Scientist: The target is a Hyphomicrobiales protein listed as a transporter, possibly just one domain. Its site combines exposed hydrophobic side chains with acidic loops, and the binder is a nanobody.

Target: MSRYTVQITNGTTTDDEGTIGYDRPLRTFFLQAFPDPETDECALWLGAFLEEYPTLESIIEAARTQGYEVRGLTKEMMLAMLKEAGPPHPPSLGERLGIVR

Starting nanobody: QVQLQESGGGLVQAGGSLRLSCAASGHLSSSTVMGWFRQAPGKEREFVGAIRWSRDRISYADSVKDRFTISRDNAKNTVYLEMNNLKPEDTAVYYCAAWGSVGGTYPPGSEDGYWGQGTQVTVSS

Predicted structure:
Amino acid sequence: MSRYTVQITNGTTTDDEGTIGYDRPLRTFFLQAFPDPETDECALWLGAFLEEYPTLESIIEAARTQGYEVRGLTKEMMLAMLKEAGPPHPPSLGERLGIVR
Amino acid sequence: QVQLQESGGGLVQAGGSLRLSCAASGHLSSSTVMGWFRQAPGKEREFVGAIRWSRDRISYADSVKDRFTISRDNAKNTVYLEMNNLKPEDTAVYYCAAWGSVGGTYPPGSEDGYWGQGTQVTVSS
Repeated sequence: MSRYTVQITNGTTTDDEGTIGYDRPLRTFFLQAFPDPETDECALWLGAFLEEYPTLESIIEAARTQGYEVRGLTKEMMLAMLKEAGPPHPPSLGERLGIVR
Repeated sequence: QVQLQESGGGLVQAGGSLRLSCAASGHLSSSTVMGWFRQAPGKEREFVGAIRWSRDRISYADSVKDRFTISRDNAKNTVYLEMNNLKPEDTAVYYCAAWGSVGGTYPPGSEDGYWGQGTQVTVSS
């Protein structure tokens, strides 16, 4: 399972159809919310490029920096995404890139 | 719906160059990212590089950085991969992919990702 529905709030409005997941080809967590039907863009879209957010904490912090809070993220969802991220690759790419210590 | 067709693969000697093309049929949104992945026999498909359609954000895998260049031609709905100083380890089937944020579009690992059929690149030593 590669994506889960969560609630995303910008402090005024909540999107109950926010999406969080892990993408194996890009090796990143991703997060999408607040689609704008007129411009084709989600106001919140993180994790579209290689290894942008290698940990769940990193994408949650990135969302918070843009003024968004993630809610409704259960232990089951987190465990499923961590399982999908898999064990570290030997020796992990994150270690060579200095992302994971 | 987007359909992707790669072309430009072939056999080339080490140190040589090739230019791959990926033509998209259909409308691409301003938020669409198009990119290249490759898969050698017995290996997992790996990221090569990507470009955002409406903005010039480009990303490359470290193994091809400084040797490969991605560009686009909006009039032709086409993304290019210029591969220079090719090495035998660049031998793979190269796949074009597209992803974006429109209407719940997700990164390419999902079943909703758009993929081309691939083009073979073989680099002889």

Colleague: Numbering is sequential, not by an antibody scheme. All structures and binding effects here are computed, not measured. Initially, the nanobody's framework meets target P25, L26 and L50, its CDR2 covers target F49, and its CDR3 reaches target D23, F30 and Q32.

Scientist: Binder S29, in CDR1, has no steady contact. Would ordering S29T give me a better binder?

Colleague: No, a predicted equivalent. Threonine hydrogen-bonds to target E41, but lost packing on target W45 and C42 may offset that.

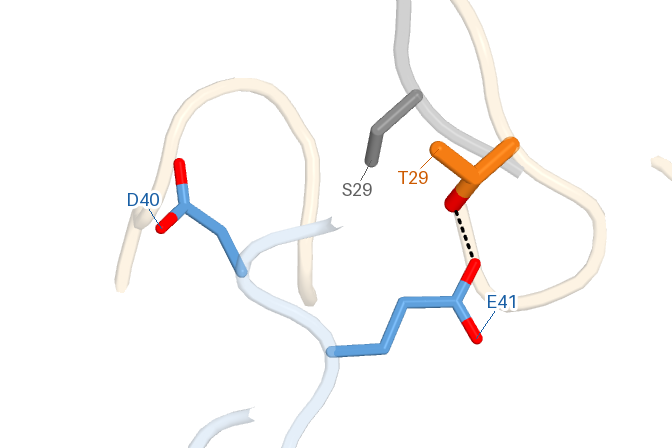
S29T near target D40 and E41, with the old side chain gray, the new orange and target residues blue. These views use one predicted model apiece and draw its polar contacts as dashes; the text goes by what most predictions agree on, which may be fewer bonds.

Scientist: In CDR3, P108 rests on target L26. What's the effect of P108S?

Colleague: Neutral, by prediction. Serine makes no steady contact, and the pose shifts, trading contacts elsewhere.

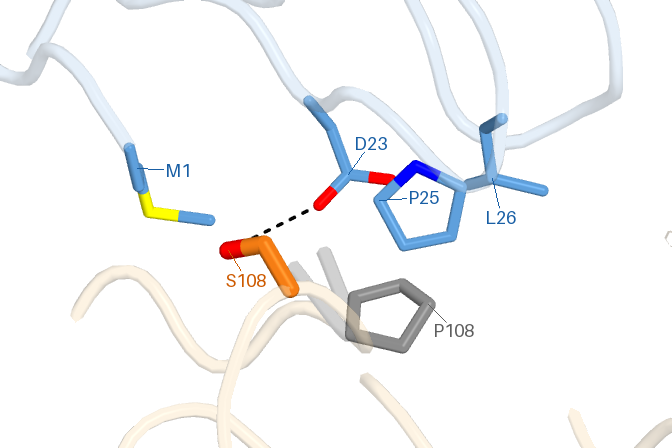
P108S near target D23, P25 and L26.

Scientist: CDR3's Y106 lies against target R3, T19 and Q32. Is the Y106G mutant worse than the working design?

Colleague: No, they're computed to be comparable. Glycine only grazes the target, so the ring apparently adds little in this pose.

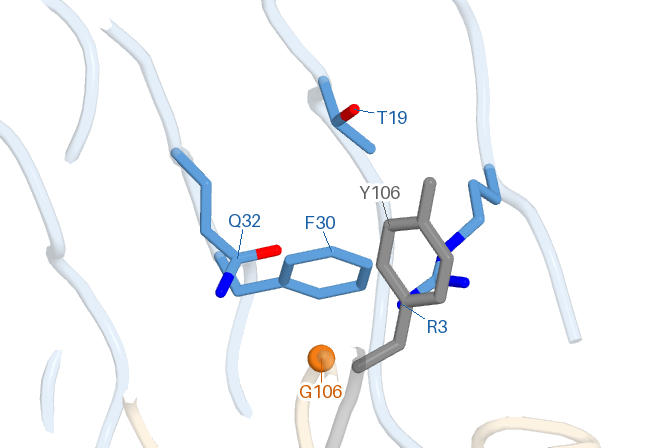
Y106G near target R3, T19 and Q32.

Scientist: CDR2's R52 touches target W45 and F49, R57 touches F49 and salt-bridges target E52, and CDR3's S110 brushes target R3 and D23. Would R52H, R57Y and S110N bind better?

Colleague: No, worse in prediction, with no reliable pose. Tyrosine cannot keep the salt bridge, but no substitution can be singled out.

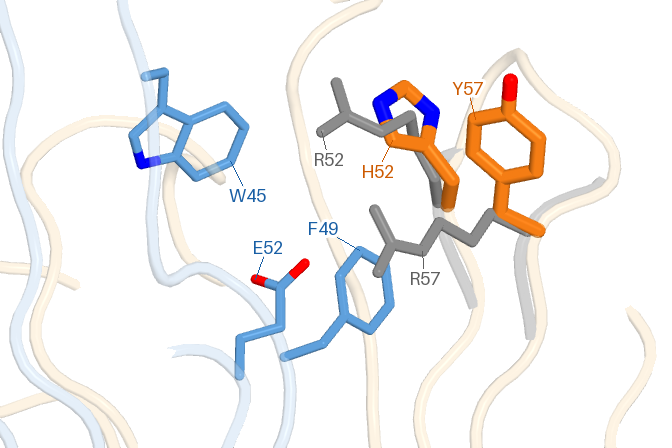
R52H and R57Y overlaid on the earlier pose, near target W45, F49 and E52.

Scientist: CDR1's S31 grazes target E41 and W45, while P108 sits on target L26. What's the effect of S31I with P108R?

Colleague: Negative, computationally, and the placement is uncertain. Either larger side chain might crowd the interface.

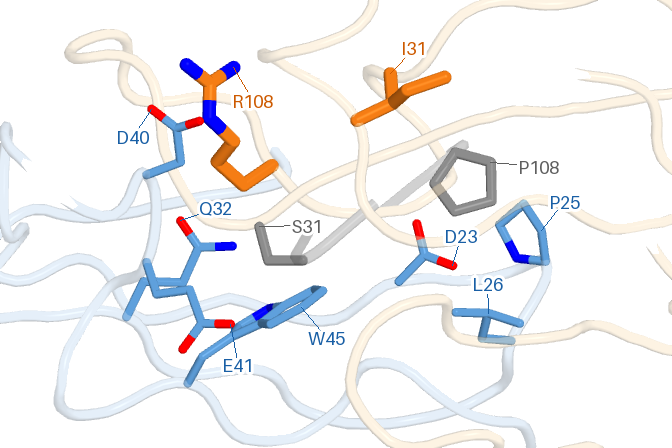
S31I and P108R overlaid on the earlier pose, near target L26, E41 and W45.

Scientist: Is P108L alone, at that L26 contact, worse?

Colleague: Yes, it's predicted worse, without a dependable pose. Since serine was tolerated, bulk seems likelier to blame than losing proline's rigidity.

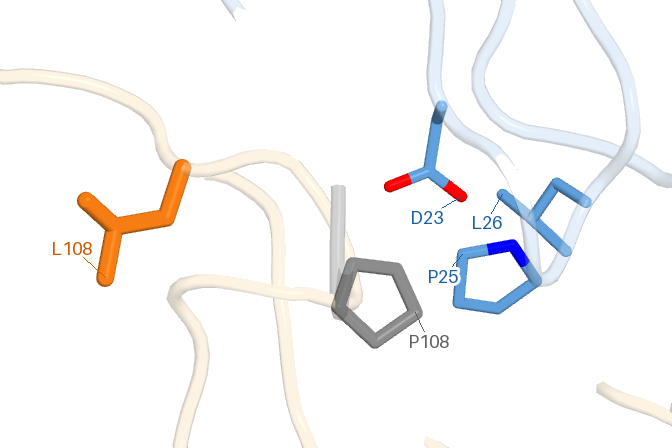
P108L overlaid on the earlier pose, near target D23, P25 and L26.

Scientist: CDR3's P107 contacts target D23 and F30. Would ordering P107G improve things?

Colleague: Yes, a better binder is predicted, and it becomes the working design. Glycine makes little contact, but binder P108 gains target D23 and P25, and binder R55 salt-bridges target E41, while D112 loses its bridge to target R3. Flexibility may let this version of the loop resettle.

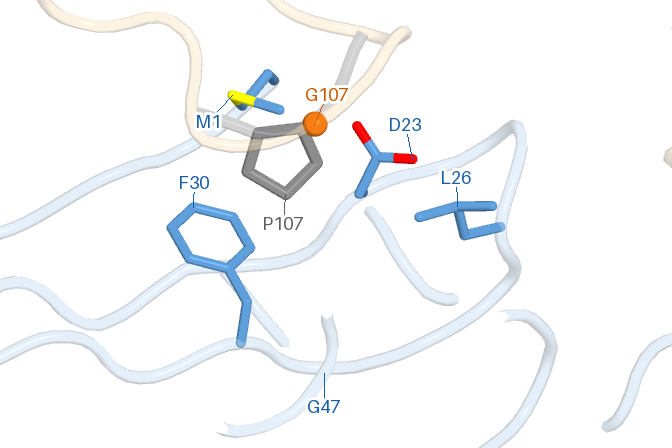
P107G near target M1, D23 and F30.

Scientist: CDR1's S30 skims target T39, R57 holds target F49 and E52, and the backbone of CDR3's G109 hydrogen-bonds to target D23. What do S30N, R57M and G109V do?

Colleague: The predicted effect is negative. The pose shifts, asparagine bonds to T39's backbone, and valine adds packing on target D23, P25 and L26. Methionine forfeits the salt bridge, which may outweigh those gains.

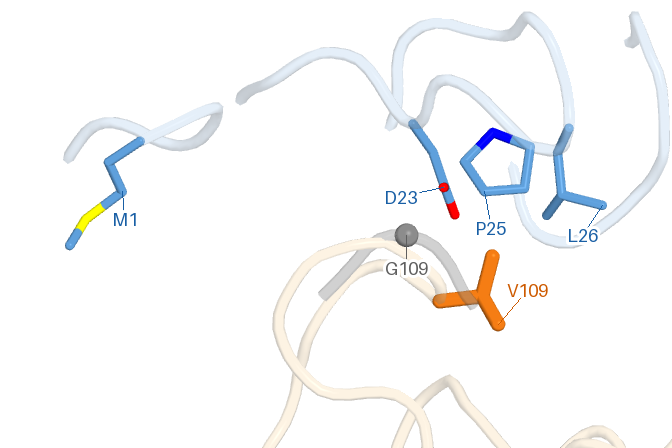
G109V near target D23, P25 and L26.

Scientist: CDR2's I58 has no steady contact, G107 grazes target M1 and D23, and G109 bonds to D23. Is the I58T, G107P, G109S mutant worse?

Colleague: No, it's predicted far better, and is carried forward. The pose shifts: S109 packs on target D23 and F30, binder H27 and S31 hydrogen-bond to target D40 and E41, and framework E44 salt-bridges target R24. G107P restores the starting proline, so the advance over the start involves T58, S109 or both. Only S109 makes steady contact, making it the likelier contributor.

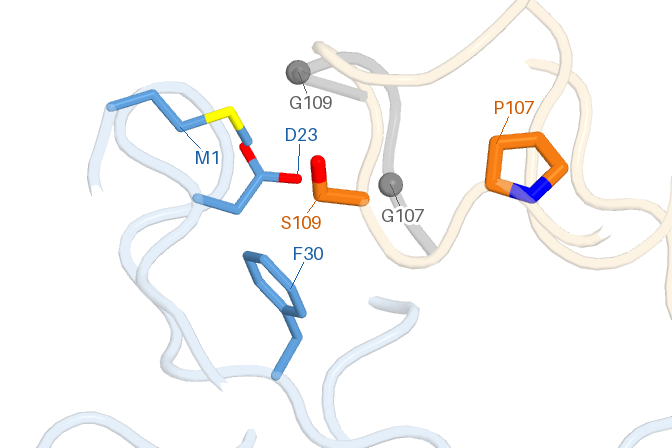
G109S and G107P near target M1, D23 and F30, with the old binder overlaid on the new pose.

Scientist: Now R52 skims target F49, and P108 touches target F30 and Q32, its backbone bonding to target W45. CDR3's D112 touches target M1 and salt-bridges R3. Would R52K, P108L and D112I be an improvement?

Colleague: No, the prediction is far worse, with no trustworthy pose. Leucine already hurt alone at 108, and isoleucine cannot pair with arginine, so both are suspects.

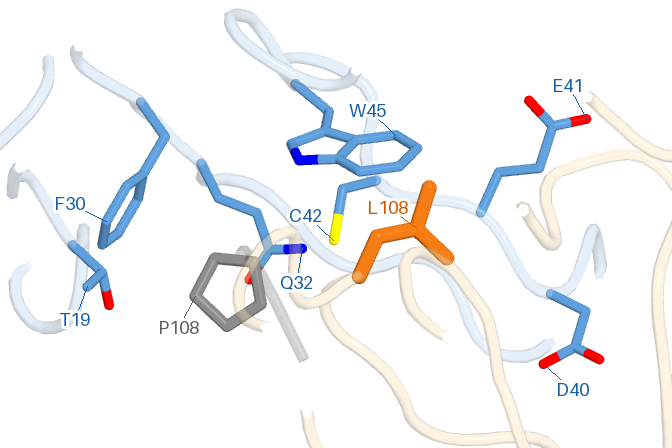
P108L overlaid on the earlier pose, near target F30, Q32 and W45.

Scientist: CDR1's H27 bonds to target D40, and CDR3's W99 lies against target L26 and W45. What's the effect of H27I with W99Y?

Colleague: Positive, in the model, and both are kept. I27 has no steady contact. Y99 retains the packing, adds target A48 and hydrogen-bonds to its backbone, while binder G100 bonds to target Q32. Tyrosine's smaller, polar-tipped ring may fit better, though it isn't tested alone.

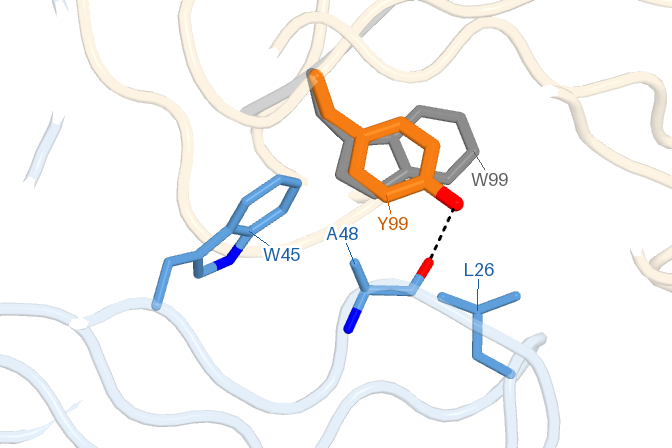
W99Y near target L26, W45 and A48.

Scientist: S29 now touches target D40, and Y99 has those L26, W45 and A48 contacts. Is S29K with Y99V worse?

Colleague: Yes, far worse by prediction, with no convincing pose. Valine lacks an aromatic ring's reach, a plausible cause, though lysine may contribute.

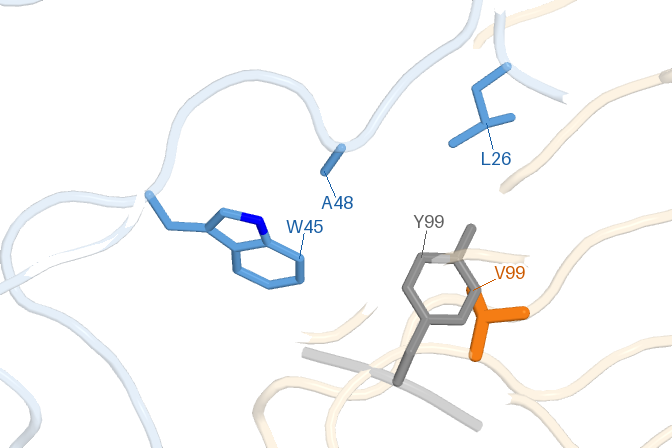
Y99V near target L26, W45 and A48.

Scientist: S30 hydrogen-bonds to target E41, and CDR2's R55 now has no steady partner. Would ordering S30G with R55S gain anything?

Colleague: No, equivalent binding is expected. Neither new residue holds a contact. Binder S31 also bonds to E41 in the working design, perhaps making S30 redundant.

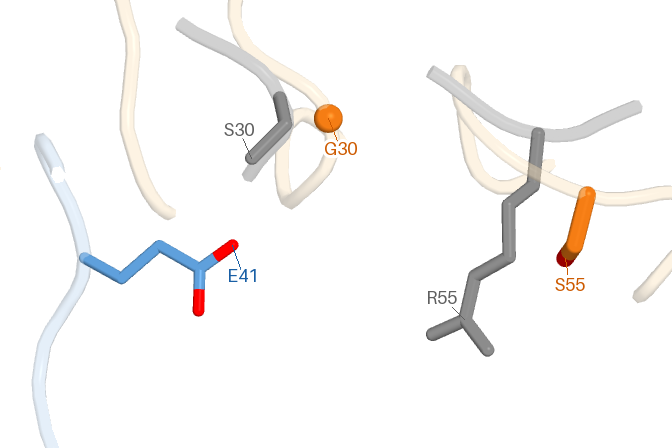
S30G and R55S near target E41.

Scientist: What's the effect of P108Y, where proline meets target F30, Q32 and W45?

Colleague: Strongly negative, as computed. Tyrosine reaches target C42 and keeps the W45 bond but leaves F30, and binder G100 and Y106 lose their backbone bonds to Q32. Its bulk probably displaces the loop.

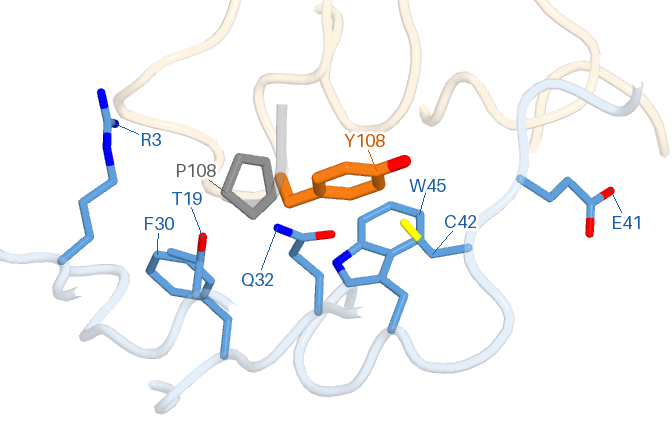
P108Y near target F30, Q32, C42 and W45.

Scientist: Take S30G and R55S again, with serine's bond to target E41 at stake, and add R52E where arginine rests on target F49. Is that worse?

Colleague: No, they're modelled as comparable. The glutamate hardly reaches F49, and G100's bond to target Q32 disappears. Since the pair alone was neutral, binder position 52 apparently tolerates even charge reversal.

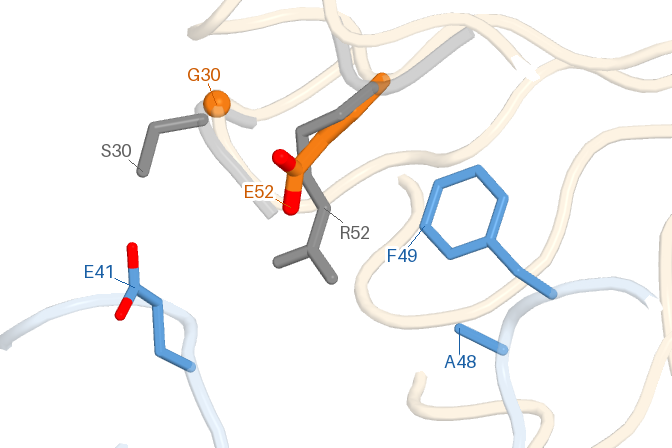
R52E and S30G near target E41, A48 and F49.

Scientist: CDR2's A50 touches target F49, and P108 holds target F30, Q32 and W45. Would A50M with P108A bind better?

Colleague: No, a worse binder is predicted. Both keep those contacts, but binder V33 and S59 lose F49. Methionine may crowd them out, though alanine could also loosen CDR3.

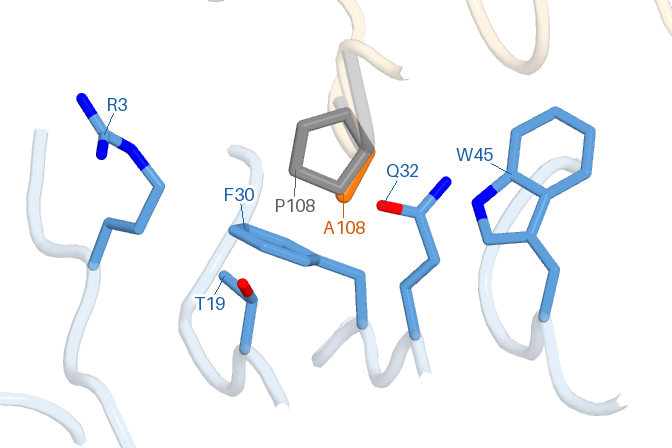
P108A near target F30, Q32 and W45.

Scientist: CDR2's I51 has no steady contact. Y106 now spans target P35, D40, E41 and C42, hydrogen-bonding to D40 and, through its backbone, to target Q32. What's the effect of I51V with Y106M?

Colleague: Strongly negative, by prediction. Valine just brushes target F49. Methionine loses P35 and the D40 bond, and G100's bond to Q32 goes too. Tyrosine, dispensable in the starting pose, seems important in this one, although I51V isn't excluded.

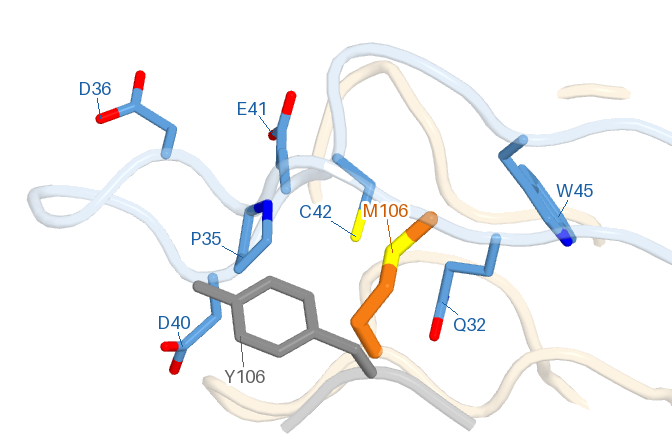
Y106M near target Q32, P35, D40 and C42.

Scientist: Which design comes out best?

Colleague: The one carrying H27I, I58T, W99Y and G109S. It is predicted to bind far better than the start, with a confidently modelled interface.

Final nanobody: QVQLQESGGGLVQAGGSLRLSCAASGILSSSTVMGWFRQAPGKEREFVGAIRWSRDRTSYADSVKDRFTISRDNAKNTVYLEMNNLKPEDTAVYYCAAYGSVGGTYPPSSEDGYWGQGTQVTVSS

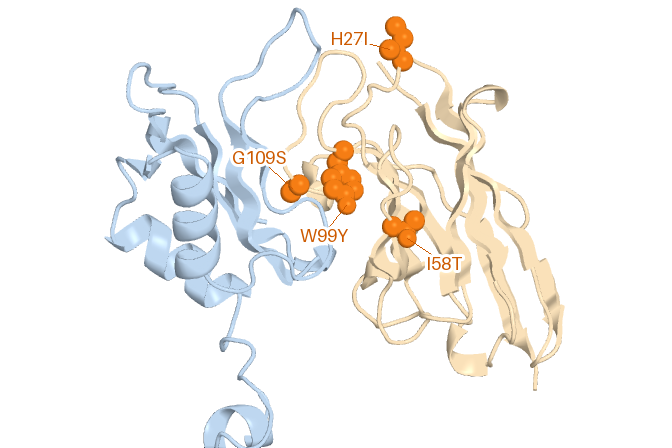
The final complex, with the target pale blue, the binder pale orange and changed side chains as orange spheres.

Scientist: So what does this target want?

Colleague: The predictions favor a closely fitted CDR3: tyrosine at 99 against target L26, W45 and A48, tyrosine at 106 along the target's acidic loop, compact proline at 108 on target F30 and Q32, and serine at 109 beside target D23.

Around that, binder F37 and F47 cover target L26, while V33, small A50 and S59 surround target F49. Binder S31 hydrogen-bonds to target E41, and binder E44 and R57 pair with target R24 and E52, though these roles aren't tested singly. Binder positions 30, 52 and 55 look tolerant.

Above all, the predictions argue against bulk at 108. Less certainly, since other substitutions came along, they disfavor removing the aromatics at 99 and 106, enlarging A50 or giving up R57's charge.